The binder covered a helical surface of its target, 2,3-dehydroadipyl-CoA hydratase from Bradyrhizobium. This surface ran from an acidic edge, across a hydrophobic patch, to a region rich in arginine and lysine. All structures and outcomes described here were computed, and none was tested experimentally.

Target sequence: MFMPAARLGLHYYKSGIARYVARLGVDNAKKLFLTAEKIGAAEMLRIGYLTAVVPAEALDEEVDRLATILAGNAPVAMRGMKRTINEFARGKLDEEAADRRHRESMRGAEIKEGIKAFSEKRPPRF

Starting binder sequence: SEESKFLLQLTILFLYTDNDDDSLIKALKQAIKAWKYAKKKGFKKDKMEIGKKIIKLIIGDVEDFLKENDNNSDKIKEIKSLLSELKSLIASS

Folding the sequences together gives this model.
Amino acid sequence: MFMPAARLGLHYYKSGIARYVARLGVDNAKKLFLTAEKIGAAEMLRIGYLTAVVPAEALDEEVDRLATILAGNAPVAMRGMKRTINEFARGKLDEEAADRRHRESMRGAEIKEGIKAFSEKRPPRF
Amino acid sequence: SEESKFLLQLTILFLYTDNDDDSLIKALKQAIKAWKYAKKKGFKKDKMEIGKKIIKLIIGDVEDFLKENDNNSDKIKEIKSLLSELKSLIASS
């Protein structure tokens, strides 16, 4: 990816910057906008901008694999962490709610099943 | 393939939908449309089961949102109606 705004003397529009910060995090967005340097596909995948970008011939397999992972992970923990991440991205983290989700996960049914399934060398059943 | 596009659409909806009324309305409408299309086309059972599990994640997000935002606004009423429709659709499969 290449964001040439700083090379051109352009201040990129605010909603566009907000989307990049939300996708990439503050540090990676600063790197992208201020250096105006190219970022390789591997680095973009690491920072999440190209999560759906794969070679066309491998796309179906990668999509099916990712969907299978999501379908098999702990649903309450995933939804809670997604909500916490979204709140961070908006600058409005509800710290008490995030702490509560962490505490509840540590004694919840999902972590008990996850530990049991791991010790039994089987897929967890959430 | 169309099955992979179905799963991709649901994956994107779960991962990237914000927890606000407009975003959830859009996600619910897209999930309903995607499920109906997949049922009409007769996608393979294992793909439908994966899709159902991801739809249940989306449903959980909506239910969590409603616990904190349940009121009589038009948007909340629309969310409740779409949620009920989506739950009914996946339960009949």
């Amino acid at each position: 990816m290449f964001m040439p705004a700083a090379r051109l003397g352009l201040h990129y529009y605010k909603s566009g910057i907000a989307r990049y910060v939300a996708r990439l995090g503050v540090d990676n967005a600063k790197k992208l906008f201020l250096t105006a340097e190219k970022i390789g596909a591997a680095e973009m995948l690491r920072i999440g901008y190209l999560t759906a970008v794969v070679p066309a011939e491998a796309l179906d397999e990668e999509v099916d694999r990712l969907a299978t992972i999501l379908a098999g992970n702990a649903p309450v923990a995933m939804r809670g962490m997604k909500r916490t991440i979204n709140e961070f991205a908006r600058g409005k983290l509800d710290e008490e709610a995030a702490d509560r989700r962490h505490r509840e996960s540590m004694r919840g049914a999902e972590i008990k099943e996850g530990i049991k399934a791991f010790s039994e060398k089987r897929p967890p059943r959430f | 393939s169309e099955e992979s596009k179905f799963l991709l659409q649901l994956t994107i909806l779960f991962l990237y939908t914000d927890n606000d009324d407009d975003s959830l309305i859009k996600a619910l409408k897209q999930a309903i449309k995607a499920w109906k299309y997949a049922k009409k086309k007769g996608f393979k059972k294992d793909k439908m089961e994966i899709g159902k599990k991801i739809i249940k994640l989306i449903i959980g997000d909506v239910e969590d949102f409603l616990k904190e935002n349940d009121n009589n606004s038009d948007k909340i009423k629309e969310i409740k109606s779409l949620l009920s429709e989506l739950k009914s659709l996946i339960a009949s499969s």

The starting binder, a 93-residue minibinder, laid its first and third helices against this surface. It met target Asp60 and Asp64 at the acidic edge, Val63, Leu66, Ala67, Leu70, Ala71, Pro75 and Met78 in the middle, and Arg79, Lys82 and Arg83 in the basic region. Each candidate was made by changing the best binder so far, called the current lead.

## Candidate 1

Leu8Ile changed a first-helix residue that rested on target Val63, and Leu57Arg a third-helix residue that lay against target Pro75 and Met78. Predicted binding was far weaker, and both changes were dropped. The model could not place the binder reliably. A charge on the hydrophobic patch was a plausible cause, although Ile8 may have contributed.

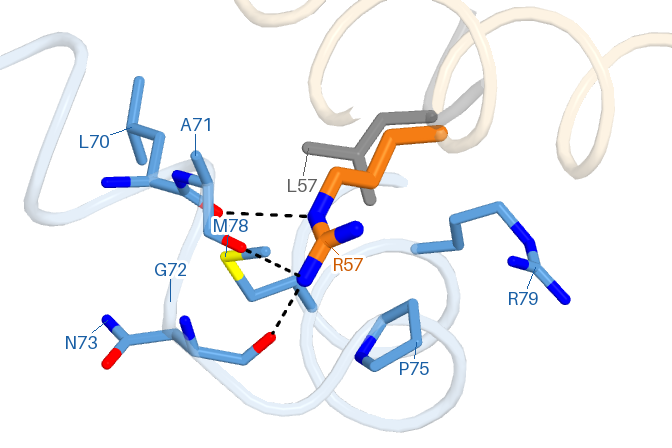
Leu57Arg near target Pro75 and Met78, with the old side chain in gray, the new one in orange and target residues in blue. Dashes in these pictures mark polar contacts in a single prediction; a bond that most other predictions lack is treated as absent in the text.

## Candidate 2

Gly60Ala added a methyl group to the third helix, where glycine had only grazed target Arg79. Computed binding stayed about level, so the current lead was retained. Ala60 packed against that arginine and formed a backbone hydrogen bond with it, and binder Leu57 also reached it, but these additions apparently mattered little.

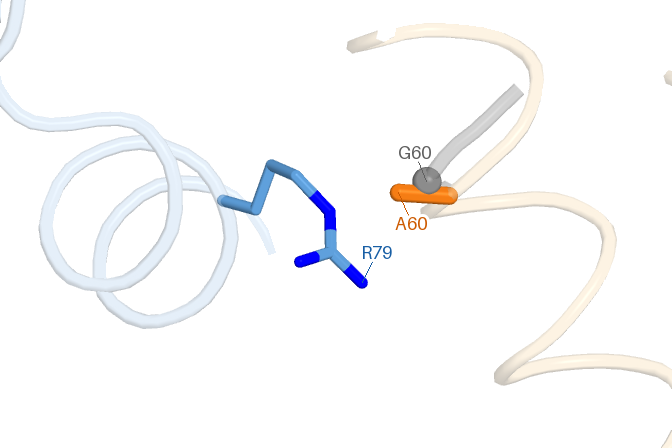
Gly60Ala beside target Arg79.

## Candidate 3

Ser1Asn altered the binder's first residue, whose backbone hydrogen-bonded to target Asp60, and Asp64Gln removed a third-helix salt bridge to target Arg79. The modelled interface was about as good as before, and neither change was kept. Asn1 added a hydrogen bond to target Asp60, while Gln64 only brushed target Arg83. The gain and loss may have cancelled, or both may have been minor.

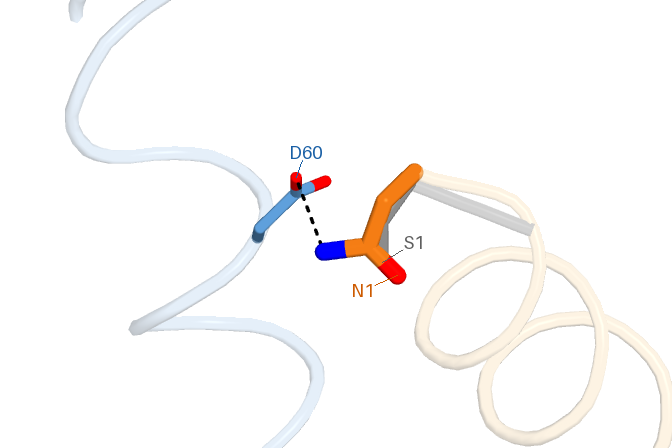
Ser1Asn beside target Asp60, with the old binder laid onto the new pose.

## Candidate 4

Thr17Asn and Asn19Asp lay in the loop after the first helix. Thr17 had made marginal contact with target Lys82 and Asn86, and Asn19 with target Arg83 and Arg90. The pair was computed to be favorable and entered the current lead.

Asp19 formed a salt bridge with target Lys82 and a hydrogen bond with Asn86. The binder backbone at Asn17 and Asp18 bonded to target Asn86 and Arg90, respectively, while binder Leu15 left target Leu70. A loose loop seemed to have become anchored, though the two changes were not tested apart.

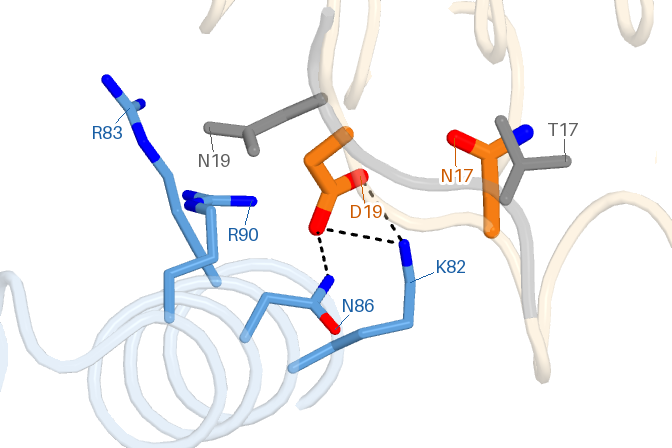
Asn19Asp and Thr17Asn near target Lys82, Arg83, Asn86 and Arg90.

## Candidate 5

Leu7Tyr enlarged a first-helix residue that sat on target Ala67, and Phe65Leu shrank a third-helix residue at the fringe of target Arg83. Computed binding went down, and the candidate was discarded. Tyr7 packed against target Asp64 and Ala67, and Leu65 against Arg83. However, the loop lost its backbone bonds to target Asn86 and Arg90 and its salt bridge to Lys82, which probably outweighed the new packing.

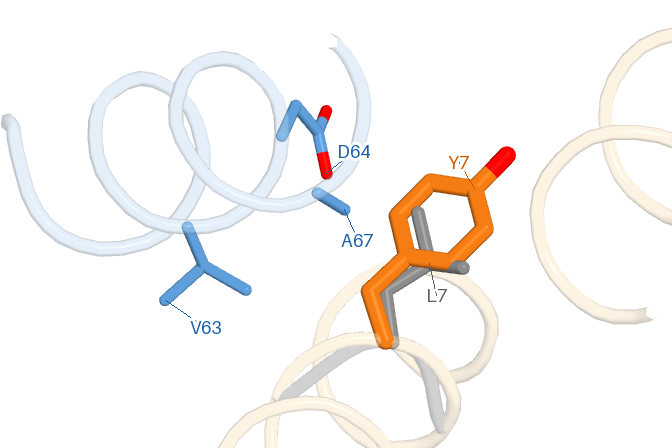
Leu7Tyr near target Val63, Asp64 and Ala67.

## Candidate 6

Asp19Tyr replaced the loop carboxylate that engaged target Lys82 and Asn86. By the model, this binder was less likely to bind, so Asp19 stayed. Tyr19 instead packed against and hydrogen-bonded to target Arg83, and the loop's backbone bonds to Asn86 and Arg90 disappeared. This single change suggested that the short acidic side chain held the surrounding loop in place.

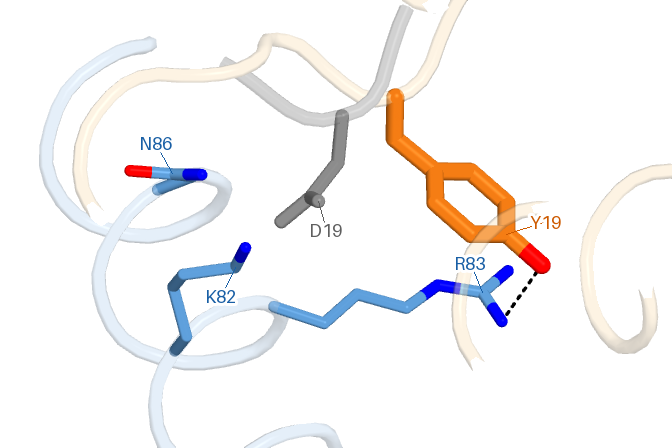
Asp19Tyr near target Lys82, Arg83 and Asn86.

## Candidate 7

Leu8Arg put a long, charged side chain where leucine had rested on target Val63. Predicted binding was stronger, and the change was carried forward. Arg8 still packed on that valine and gained no salt bridge, while binder Thr11 loosened from target Leu70, so the contacts did not explain the improvement. A partly exposed site may have suited a hydrocarbon stem with a polar tip.

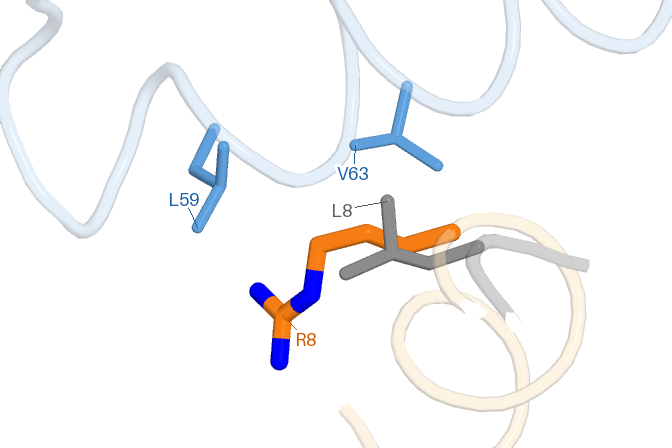
Leu8Arg beside target Leu59 and Val63.

## Candidate 8

Arg8Ile and Thr11Met changed the first helix, and Lys53Phe and Glu68Arg the third. Arg8 had contacted target Val63, Thr11 had skimmed Ala67 and Leu70, Lys53 had lain against Ala71, and Glu68 had formed a salt bridge with Arg100.

The combination was computed to be highly unfavorable and was rejected. No dependable bound arrangement emerged. Arg68 may have been repelled by the target's arginines, but crowding by the larger hydrophobic residues was also possible, as was an effect of Ile8.

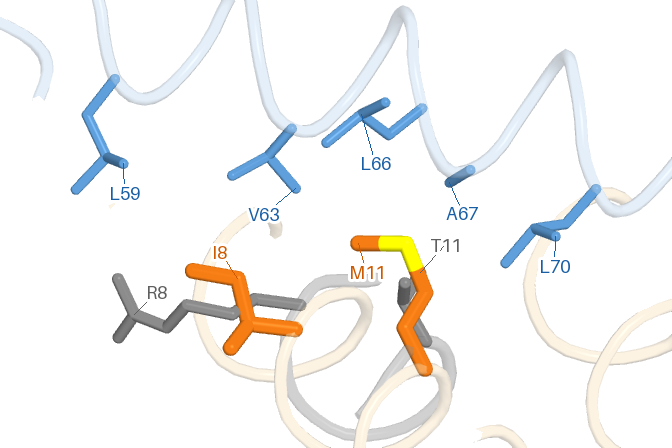
Thr11Met and Arg8Ile near target Val63, Leu66, Ala67 and Leu70.

## Candidate 9

Thr11Ile replaced a small polar residue that scarcely reached target Ala67 and Leu70. Asp18Glu lengthened a loop residue whose backbone bonded to target Asn86 and Arg90. The modelled interface improved, and this candidate became the current lead.

Ile11 packed against target Leu66, Ala67 and Leu70, while Glu18 kept the same backbone bonds. Better filling of the hydrophobic patch was the likelier explanation, although Ile11 was not tested alone.

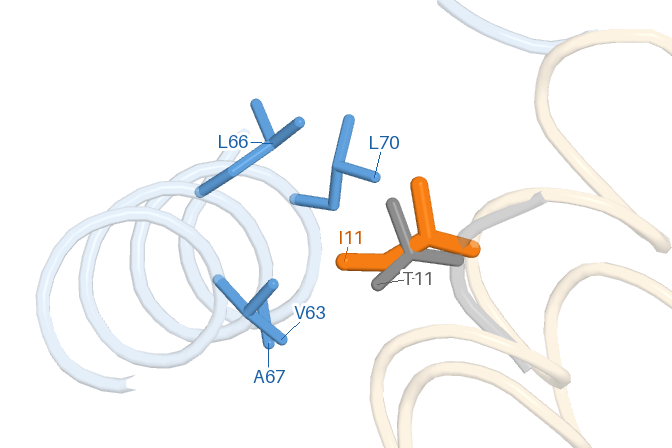
Thr11Ile against target Val63, Leu66, Ala67 and Leu70.

## Candidate 10

This candidate combined Ser4Asn, Phe14Asp, Asp19Tyr and Lys47Ile. Ser4 had touched target Asp60 and hydrogen-bonded to target Asp64, with which Lys47 formed a salt bridge. Phe14 had packed on target Leu70, Arg79 and Lys82, and Asp19 had engaged Lys82 and Asn86.

Computed binding fell sharply, and none of the changes survived. The binder's position on the target became uncertain. Removing an aromatic anchor and the salt bridges at both ends of the interface probably left too little to hold it.

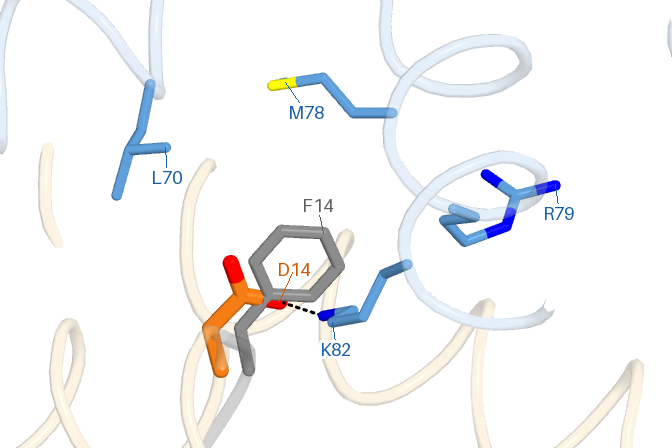
Phe14Asp near target Leu70, Met78, Arg79 and Lys82.

## Candidate 11

Ile12Arg changed a first-helix residue that had no consistent contact with the target. Predicted binding was essentially unchanged, and Ile12 remained. Arg12 hydrogen-bonded to target Thr51, binder Leu15 and Tyr16 reached target Leu34 and Asp27, and binder Ser4 switched its hydrogen bond from target Asp64 to Asp60. Extending beyond the main site brought no evident benefit.

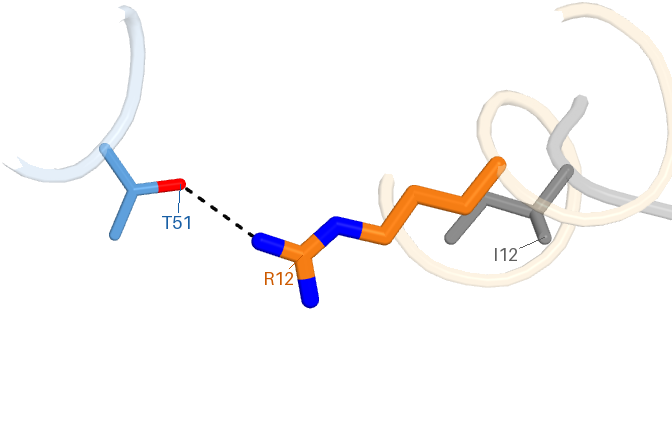
Ile12Arg beside target Thr51.

## Candidate 12

Glu3Asp and Val62Gly altered helix positions with no regular target contact. Arg8Glu reversed the charge beside target Val63, and Glu18Lys reversed it where the loop backbone bonded to target Asn86 and Arg90. The model rated this binder more likely to bind, and all four changes passed into the current lead.

Glu8 and Lys18 kept their predecessors' contacts, and Asp3 and Gly62 made none, leaving the gain unexplained. Neither position 8 nor position 18 appeared to require a particular charge.

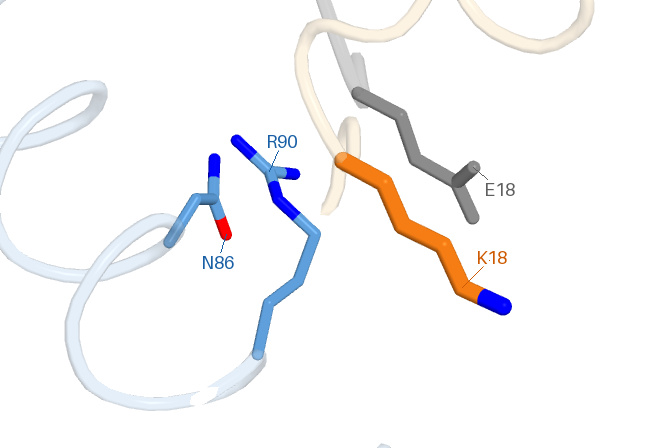
Glu18Lys beside target Asn86 and Arg90.

## Candidate 13

Leu57Met and Asp61Asn both lay in the third helix. Leu57 had covered target Pro75 and Met78, while Asp61 had packed on Arg79 and formed a salt bridge with Lys82. The modelled interface deteriorated, and the pair was set aside.

Met57 also reached target Leu70, but binder Phe14 lost that contact, and neutral Asn61 hardly met Arg79 or Lys82. The missing salt bridge was a likely cost, though disturbed packing may have added to it.

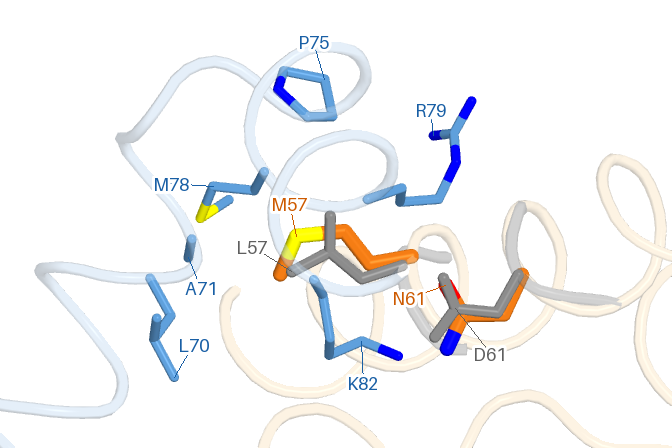
Leu57Met and Asp61Asn near target Leu70, Pro75, Met78, Arg79 and Lys82.

## Candidate 14

Phe14Trp enlarged the ring that lay against target Leu70 and Lys82, and Lys18Pro stiffened the loop where its backbone bonded to target Asn86 and Arg90. The pair was computed to be roughly neutral and was not adopted.

Trp14 extended its packing to target Met78 and Arg79, and binder Glu68 paired with target Arg83. Pro18, which has no backbone amide hydrogen, kept only the bond to Arg90. The gains may have offset this loss.

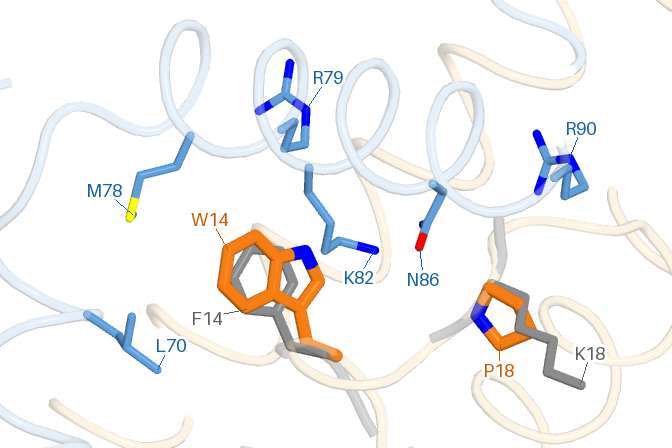
Phe14Trp and Lys18Pro near target Leu70, Met78, Lys82, Asn86 and Arg90.

## Candidate 15

Ile11Gln, Lys18Asn, Asp19Phe and Phe65Glu were introduced together. Ile11 had covered target Val63, Leu66, Ala67 and Leu70. Lys18 had bonded through its backbone to target Asn86 and Arg90, Asp19 had engaged Lys82 and Asn86, and Phe65 had grazed Arg83. Predicted binding was weaker, so the current lead stood.

Gln11 kept most of the packing and hydrogen-bonded to the backbone of target Val63, and Glu65 gained a salt bridge with Arg83. Phe19 lay against target Lys82 and Arg83 without a salt bridge, and both it and Asn18 lost their bonds to Asn86. The weakened loop and a polar group on the hydrophobic patch were both plausible causes.

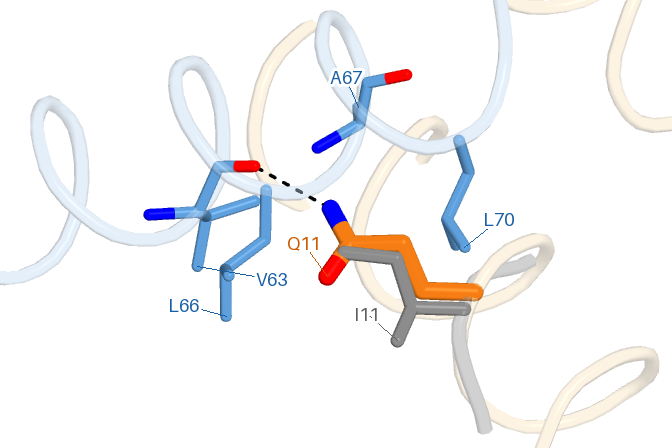
Ile11Gln against target Val63, Leu66, Ala67 and Leu70.

## Candidate 16

Glu8Leu restored leucine where glutamate had rested on target Val63. Asn17Ser, Lys18Asp and Asp19Gln rebuilt the loop, in which all three old residues had bonded to target Asn86, Lys18 also to Arg90, and Asp19 also to Lys82. Computed binding dropped, and the changes were abandoned.

Leu8, Ser17 and Asp18 preserved the earlier contacts. Gln19 hydrogen-bonded to target Asn86 and the backbone of Arg79 and Arg83, but could form no salt bridge with Lys82. That loss may have combined with the return of Leu8, which had earlier fared worse than arginine.

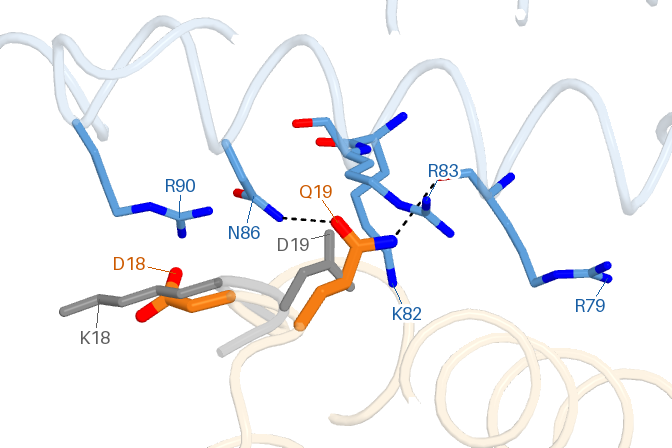
Asp19Gln and Lys18Asp near target Arg79, Lys82, Arg83, Asn86 and Arg90.

## Candidate 17

Asp19Thr removed the loop charge that met target Lys82 and Asn86, and Leu57Trp enlarged the residue covering target Pro75 and Met78. The modelled interface deteriorated greatly, and neither change was retained.

Thr19 kept the hydrogen bond to target Asn86 but lost the salt bridge. Trp57 spread onto target Leu70 and Ala71, while binder Ser4, Leu7 and Phe14 lost contacts with target Asp64, Ala67 and Leu70, respectively. The bulky ring may have pushed the first helix aside, compounding the loss in the loop.

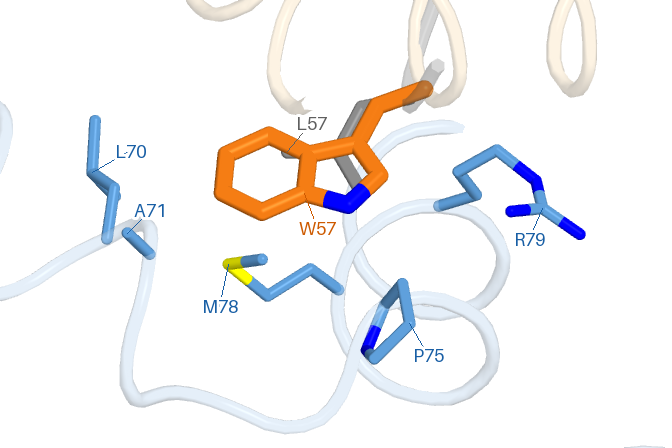
Leu57Trp near target Leu70, Ala71, Pro75 and Met78.

## The final design

Candidate 12 was the best design overall, with a confidently modelled interface and much stronger predicted binding than the starting binder. It carried Glu3Asp, Leu8Glu, Thr11Ile, Thr17Asn, Asp18Lys, Asn19Asp and Val62Gly.

Final binder sequence: SEDSKFLEQLIILFLYNKDDDDSLIKALKQAIKAWKYAKKKGFKKDKMEIGKKIIKLIIGDGEDFLKENDNNSDKIKEIKSLLSELKSLIASS

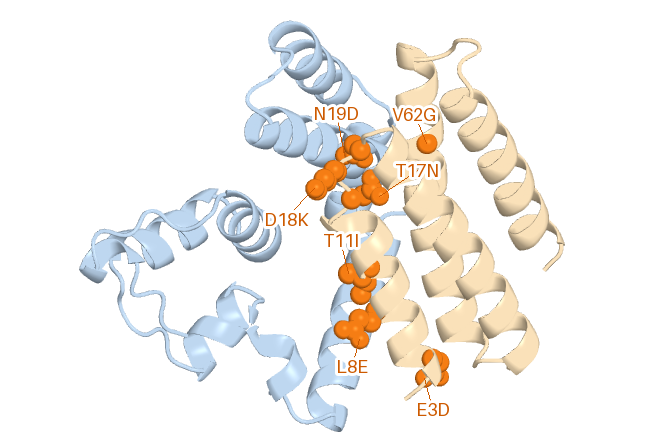
The final complex, with the target in pale blue, the binder in pale orange and side chains that differ from the start as orange spheres.

The predictions favored a hydrophobic center, with binder Leu7, Ile11, Ile50, Ile54 and Leu57 covering the target patch from Val63 to Met78, and an aromatic ring at position 14 against target Leu70 and Lys82. At the rim, binder position 8 did better with a long, charged side chain than with leucine.

In the basic region, they favored carboxylates at binder positions 19 and 61, both paired with target Lys82. Asp19 had the clearest support, since every candidate that replaced it fared worse, including one with no other change. Binder positions 17 and 18 held target Asn86 and Arg90 through the backbone, and position 18 accepted either charge. At the acidic edge, the preferred design kept small polar residues at positions 1 and 4, and Lys47 opposite target Asp64.

The predictions argued against losing the charge at position 19 or loosening the loop. They also cautioned against charge or bulk at position 57, polar residues at positions 11 and 14, and isoleucine at position 8, although these were tested only alongside other changes. Extra peripheral contacts did not reliably strengthen predicted binding, and the best design kept both the hydrophobic packing and the salt bridges to target Lys82.